Substitutions in a minibinder against alpha-ribazole-5'-phosphate phosphatase

The target is alpha-ribazole-5'-phosphate phosphatase from Lactococcus.

Target sequence: MKLYLVRHGETQNNQQNLLTGWLNSPLTGTGIQQSEILADKLSSVKFDLILSSDLQGAKETAMIISNKIGALLLFEPLLRERGLGKLENQTKENRDWAQLNIENEENLTLGIESLASIHERAKIFLEKLPQLFPSAQNILIVSHNGMINQFQKIWEPTHEFTPFEFLTILEKNL

Starting binder: SRARRRNMKRLLAELLKNGPADPEELAEAALEVLEHFGFAGDEDEPPYTDEEVVELAEEVLAEQ

This is the structural model for those sequences.
């Protein structure tokens, strides 16, 4: 089983430098173009299915790709970005992520998903995937910066968080 | 809806690749998948019933 991982195209919250978390934010015109470019790059692969986050930016990206490739498309809430609670729609600038990653009452009250929770969602997803689709050879995964970093951490425990860029395709043989 | 039926039939066809199944076995496998995943635009759709999925599984098998 070979996985192809992509980040959704640019959304309005990305363009405005706003935190998104679990909010729905539509693709920008650039985000639509990025999704079409990804579909062209991926058109040489015969995908058995496409699995996408159910958040709007990922949904729209996955639908553009699926319409071009014609593969089965399923949505999976486990593939969502890290939940950011009350920080959603606030500016990304001048954020102390080290403080936001601490498991304490302040962050819990803000509704910020813990790193342990997003990591566990990534583990659960990777464990169930070959159980549900044992015959699938090529799977496209449309997800988010934070979630893709969790998959990279599972596969390479020394992985340090690195922004996952638009138009990047990560390939992984399971 | 047409998309609702098409999406389920595509899922059933993918699951049929795992080996021979009768309609009830195929339907059970699809319903298990939908405990974890959803189809595009189905937030406002009612849950699939066992009978509905078995009927669609019969259609997919008959199309083989």
């Amino acid at each position: 089983m070979k996985l192809y991982l992509v980040r959704h195209g640019e959304t309005q919250n990305n363009q405005q430098n706003l935190l998104t978390g679990w909010l729905n934010s539509p693709l920008t015109g650039t985000g639509i173009q990025q999704s079409e470019i990804l579909a062209d790059k991926l058109s040489s692969v015969k995908f058995d299915l496409i699995l996408s986050s159910d958040l709007q930016g990922a949904k729209e990206t996955a639908m553009i790709i699926s319409n071009k490739i014609g593969a089965l498309l399923l949505f999976e809430p486990l593939l969502r970005e890290r939940g950011l609670g009350k920080l959603e729609n606030q500016t990304k600038e001048n954020r102390d992520w080290a403080q936001l990653n601490i498991e304490n009452e302040e962050n819990l009250t803000l509704g910020i998903e813990s790193l342990a929770s997003i990591h566990e969602r990534a583990k659960i997803f990777l464990e169930k995937l070959p159980q549900l689709f044992p015959s699938a050879q090529n799977i496209l995964i449309v997800s988010h910066n934070g979630m893709i970093n969790q998959f990279q951490k599972i596969w390479e425990p020394t992985h340090e968080f690195t922004p996952f860029e638009f138009l990047t395709i990560l390939e992984k043989n399971l | 809806s047409r998309a609702r039926r098409r999406n389920m039939k595509r899922l059933l066809a993918e699951l049929l690749k795992n080996g021979p199944a009768d309609p009830e076995e195929l339907a059970e496998a699809a319903l298990e998948v939908l405990e974890h995943f959803g189809f595009a635009g189905d937030e406002d759709e009612p849950p699939y019933t066992d009978e509905e999925v078995v009927e669609l599984a019969e259609e997919v098998l008959a199309e083989q």

All structures and effects on binding described here come from computation, not from measurement.

The first mutant changes the binder's N to Y at position 18 and E to R at position 43, and is predicted to weaken binding greatly. In the starting design, N18 in helix 1 rests against target P134 and hydrogen bonds to S135, while E43 in the binder's loop forms a salt bridge with target K59. The mutant cannot be placed reliably, but tyrosine may be too bulky, and arginine would face a like charge. The starting design remains the baseline.

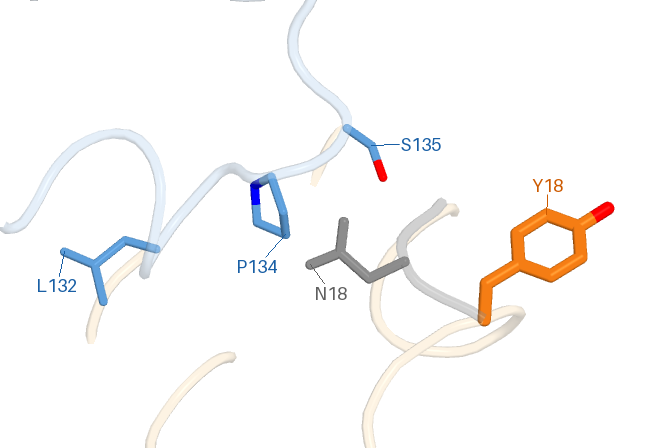
N18Y laid onto the earlier pose near target L132, P134 and S135, with the old side chain gray, the new one orange and target residues blue. Throughout, dashed lines are the polar contacts of just the one model drawn; the discussion ignores those that don't recur across predictions.

Next come G to R at position 38, A to L at position 40 and E to K at position 58, which together are predicted to be harmless. Loop residue 38 keeps its backbone hydrogen bond to target F75, a bond that needs no side chain. L40 reaches target K59 and M63 as well as F75, but binder N18 loses its contacts, possibly offsetting that gain. Position 58 in helix 3 makes no lasting contact. The baseline is unchanged.

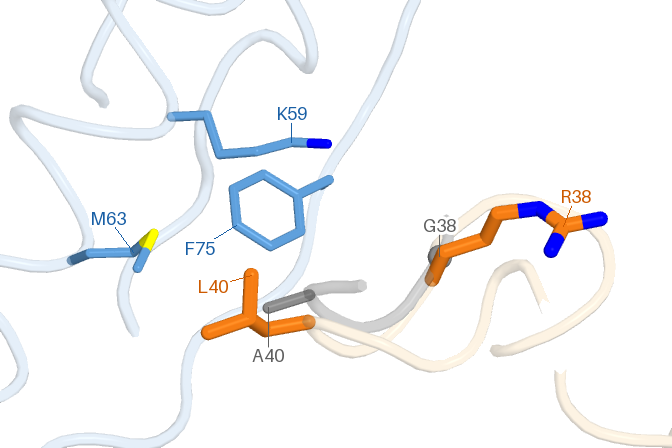
A40L and G38R with target K59, M63 and F75.

Combining E to K at position 14 with N to D at position 18 is predicted to impair binding. K14 turns a like-charge encounter with target D48 into a salt bridge, and D18 adds a hydrogen bond to the backbone of target S135. However, binder K17 loses its own bridge to D48, so the lysines may be competing for one partner. Neither substitution is kept.

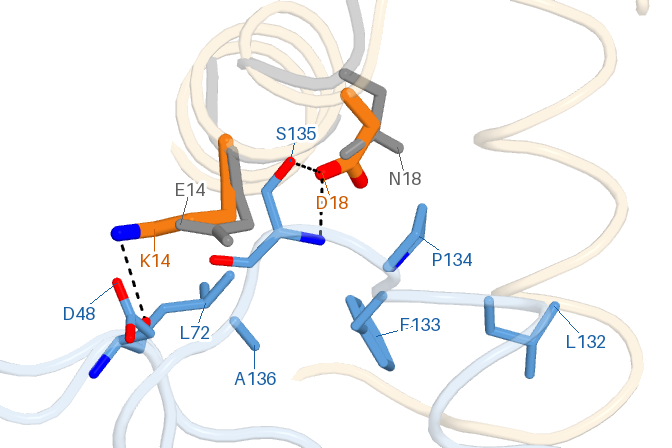
N18D and E14K with target residues including D48, P134 and S135.

With L to K at position 15 and F to M at position 37, the design is expected to be a far weaker binder. In the baseline, L15 lies against target F133, and F37 nestles among target L51, L74, E76, L132 and F133. No dependable pose emerges for the mutant. A charge beside this largely hydrophobic patch or the loss of the aromatic ring could be responsible, and both changes are dropped.

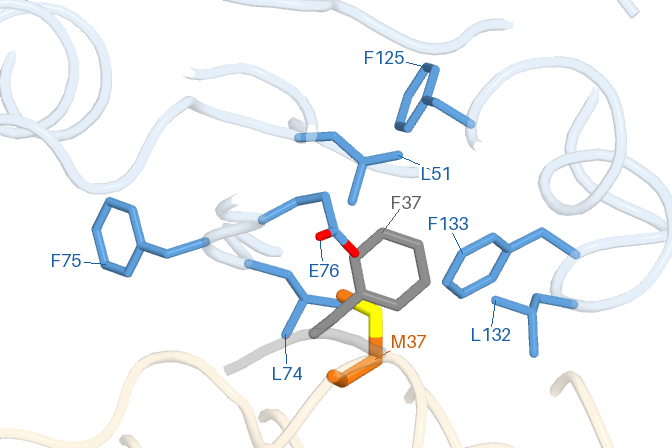
F37M with target residues including L51, L74, L132 and F133.

Changing E to Q at position 14 and G to H at position 38 is predicted to improve binding. Neutral Q14 sits against target D48, plausibly relieving repulsion without displacing binder K17. H38 preserves the backbone bond to target F75. Elsewhere, binder F37 gains target F125 and N18 loses target P134. The credit cannot be divided between the substitutions, and the pair becomes the baseline.

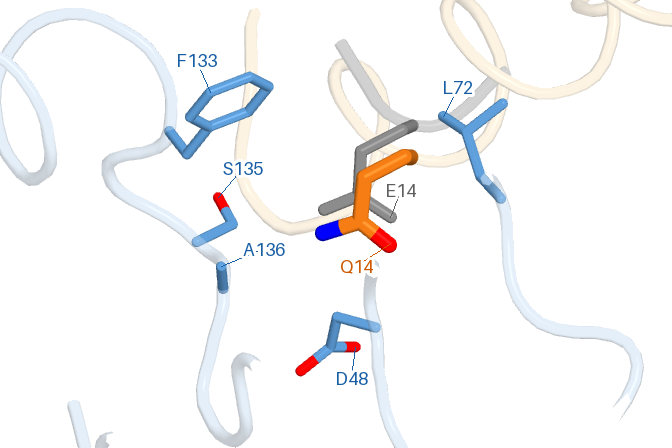
E14Q with target residues including D48, L72 and F133.

The next mutant, V to A at position 33 with H to F at position 38, is computed to be unfavorable. V33 in helix 2 covers target L132 and F133, which alanine hardly reaches. F38 keeps the backbone bond and adds contact with target D54, F75 and P77, while binder F37 loses target F125. The lost hydrophobic packing may outweigh the gains, and the baseline stands.

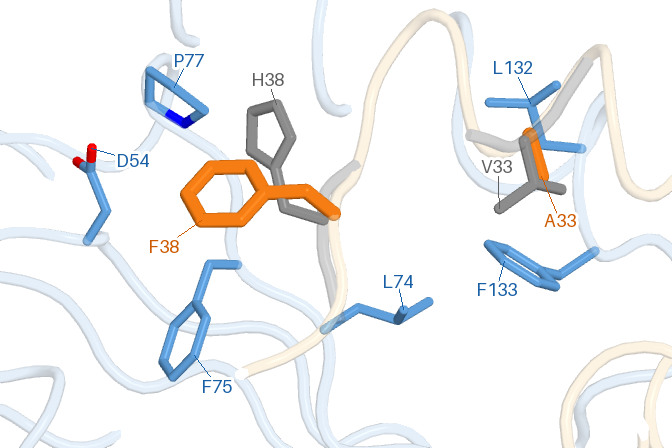
H38F and V33A with target residues including D54, F75, P77, L132 and F133.

Together, R to M at position 10, H to K at position 36 and A to I at position 40 are predicted to be harmful. M10 still touches target L72 but cannot make arginine's hydrogen bond to the backbone of target G70. H36 hydrogen bonds to target K128 and leans on L132, whereas K36 only grazes the surface. I40 gains target K59 and M63, apparently too little to compensate. None is carried forward.

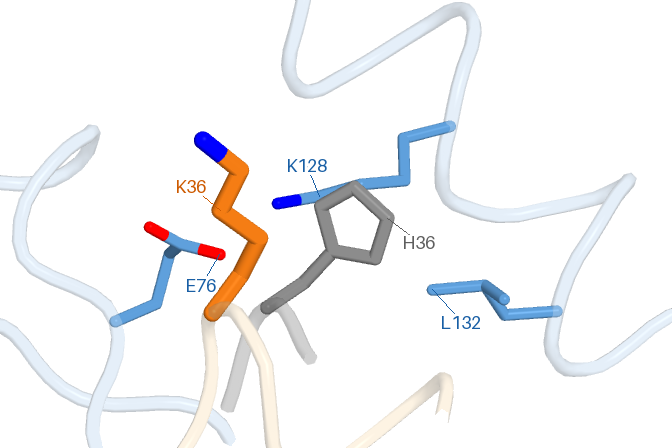
H36K with target E76, K128 and L132.

Swapping H to N at position 36 and H to R at position 38 leaves predicted binding about the same. N36 also gives up the hydrogen bond to target K128, suggesting that this bond is dispensable. R38 retains the backbone pairing with target F75, and binder N18 regains target P134. The baseline keeps both histidines.

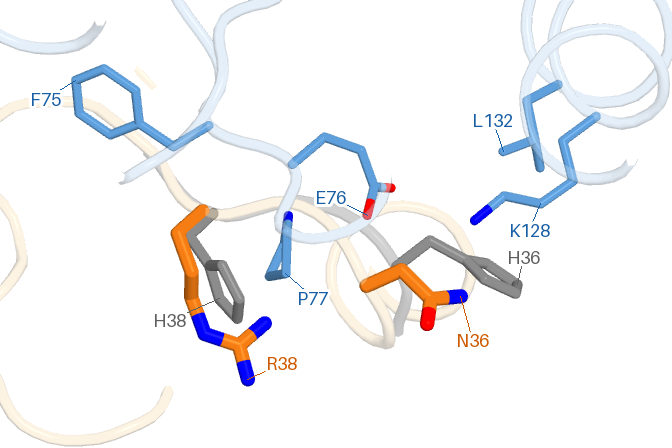
H36N and H38R with target residues including F75, K128 and L132.

A mutant with N to Q at position 7 and N to D at position 18 is expected to be a stronger binder. Either residue at position 7 just brushes target L72. N18 has little contact in this baseline, whereas D18 meets target P134 and hydrogen bonds to both the backbone and side chain of S135, a role that suits a carboxylate. Binder L11 also gains target F133, though the binder's loop sheds some packing. D18 looks the likelier contributor, which would implicate K14 in the earlier setback, but neither is tested alone. Q7 and D18 join the baseline.

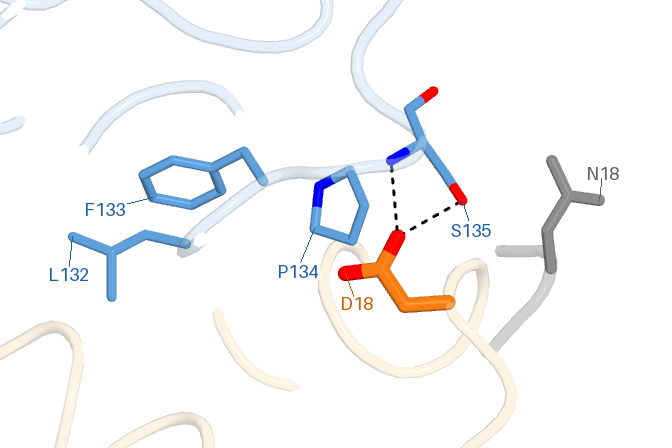
N18D with target L132, F133, P134 and S135.

The combination of L to A at position 16, A to F at position 29 and A to E at position 40 is computed to be neutral. Positions 16 and 29 have no persistent target contact. E40 reaches target M63 and forms a salt bridge with K59, but binder E43 loses its bridge to that lysine, so one ion pair seems simply to replace another. The baseline stays.

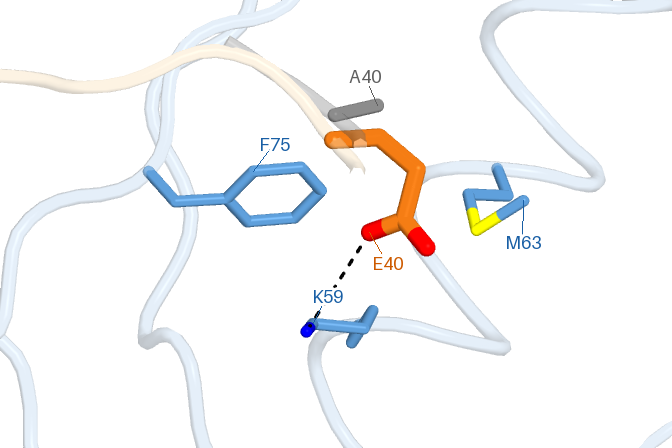
A40E with target K59, M63 and F75.

Substituting H to D at position 36 and H to V at position 38 is predicted to weaken binding. D36 forms a salt bridge with target K128 but loses L132, V38 keeps the backbone bond to target F75, and neighboring binder loop residues gain contacts. These changes do not readily explain the result. The mutant is set aside.

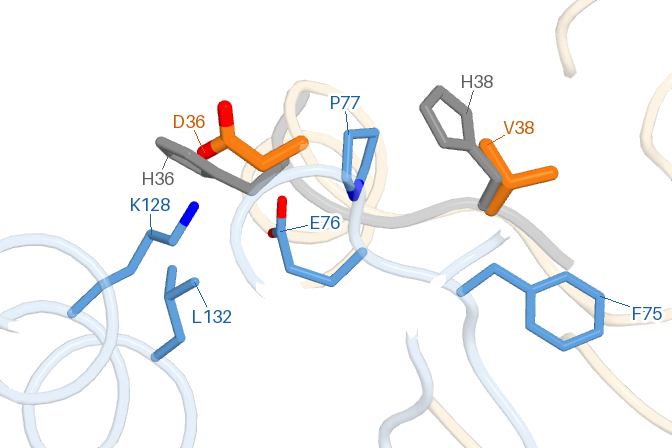
H36D and H38V with target residues including F75, K128 and L132.

Pairing R to L at position 10 with L to F at position 11 is predicted to be very harmful. In the baseline, R10 bonds to the backbone of target G70, and L11 fits against target L72 and F133. Leucine cannot supply that bond, and phenylalanine may crowd the helix away from the target, though the mutant's placement is too uncertain to tell. Neither is retained.

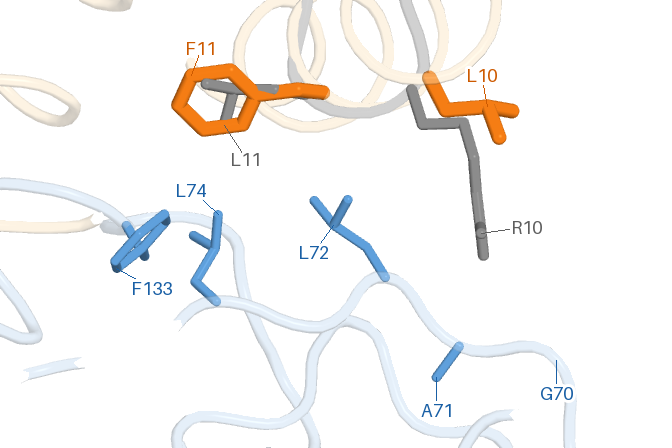
L11F and R10L with target residues including G70, L72 and F133.

Another mutant carries Q to L at position 7, L to Y at position 11 and D to M at position 18, and is computed to be strongly unfavorable. It yields no trustworthy bound arrangement. Methionine cannot reproduce D18's hydrogen bonds to target S135, and position 11 again receives a large ring, so either could contribute. The baseline holds.

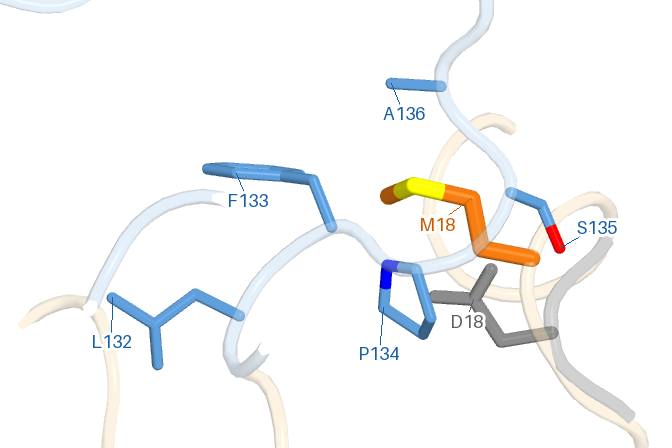
D18M laid onto the earlier pose, with target residues including F133, P134 and S135.

Changing K to R at position 17 and E to F at position 43 is predicted to be harmless. R17 preserves the salt bridge to target D48 and the backbone hydrogen bond to S135. F43 loses the bridge to target K59, which therefore seems of limited importance, although binder Q7 gains a bond to the backbone of target L73. The baseline is again unchanged.

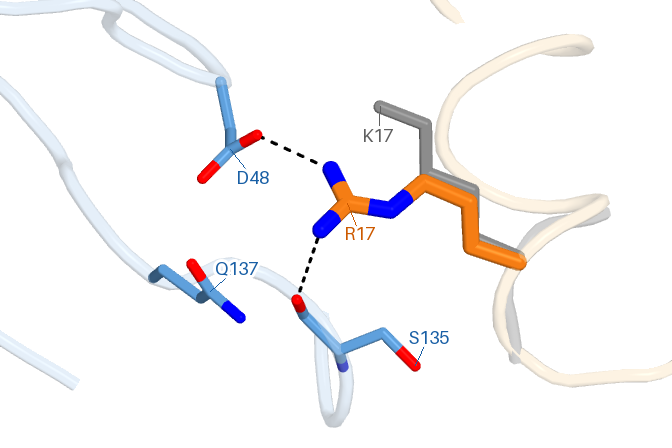
K17R with target D48, S135 and Q137.

The set of L to F at position 11, D to G at position 18 and E to F at position 32 is predicted to impair binding severely. No reliable complex is obtained. Glycine removes the side chain that engages target S135 and may loosen helix 1, while F32 replaces a residue touching target L132. Every mutant with an aromatic residue at position 11 fares this way, suggesting limited room, though each carries other changes. These substitutions are discarded.

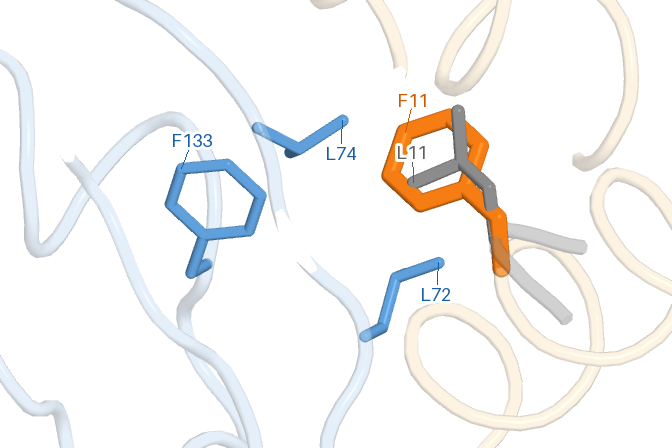
L11F with target L72, L74 and F133.

Introducing A to L at position 40, D to L at position 50 and E to Q at position 52 is predicted to strengthen binding. Where alanine touches only target F75, leucine also spans K59 and M63, whose long side chains offer nonpolar surface. Binder Q7 gains a bond to the backbone of target L73, and E43 loses its salt bridge. Positions 50 and 52 in helix 3 make no stable target contact, yet may matter indirectly, since L40 also appears in an earlier neutral mutant. All three are kept.

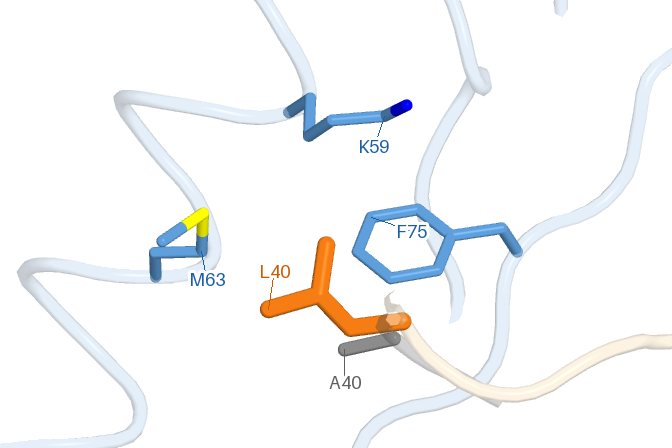
A40L with target K59, M63 and F75.

This mutant is the best design overall and is expected to be a far stronger binder than the start. It carries Q7, Q14, D18, H38, L40, L50 and Q52.

Final binder: SRARRRQMKRLLAQLLKDGPADPEELAEAALEVLEHFHFLGDEDEPPYTLEQVVELAEEVLAEQ

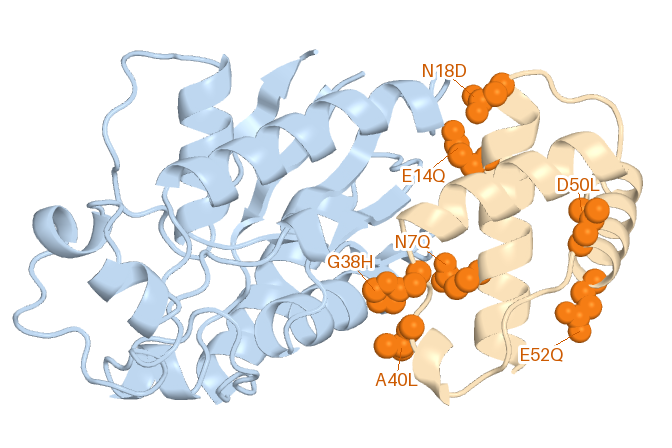
The final complex, with the target pale blue, the binder pale orange and side chains that differ from the start as orange spheres.

The predictions favor a hydrophobic center in which binder L11, L15, V33, F37 and F39 cover target L72, L74, L132 and F133, extended by L40 toward target K59, M63 and F75. Around it, they favor R10 bonding to the target backbone at G70, a neutral residue at position 14 and a positive one at 17 beside target D48, and aspartate at 18 for target S135. Binder position 38 pairs with target F75 through its backbone and accepts several side chains, while 36 does best in designs with histidine or asparagine.

Since the substitutions are always tested in groups, the cautions are inferences. The predictions argue against aromatic residues at binder position 11, a charge at 15, smaller side chains at 33 or 37, and tyrosine, methionine or glycine at 18. They also show no benefit from a new salt bridge that merely takes over another's partner.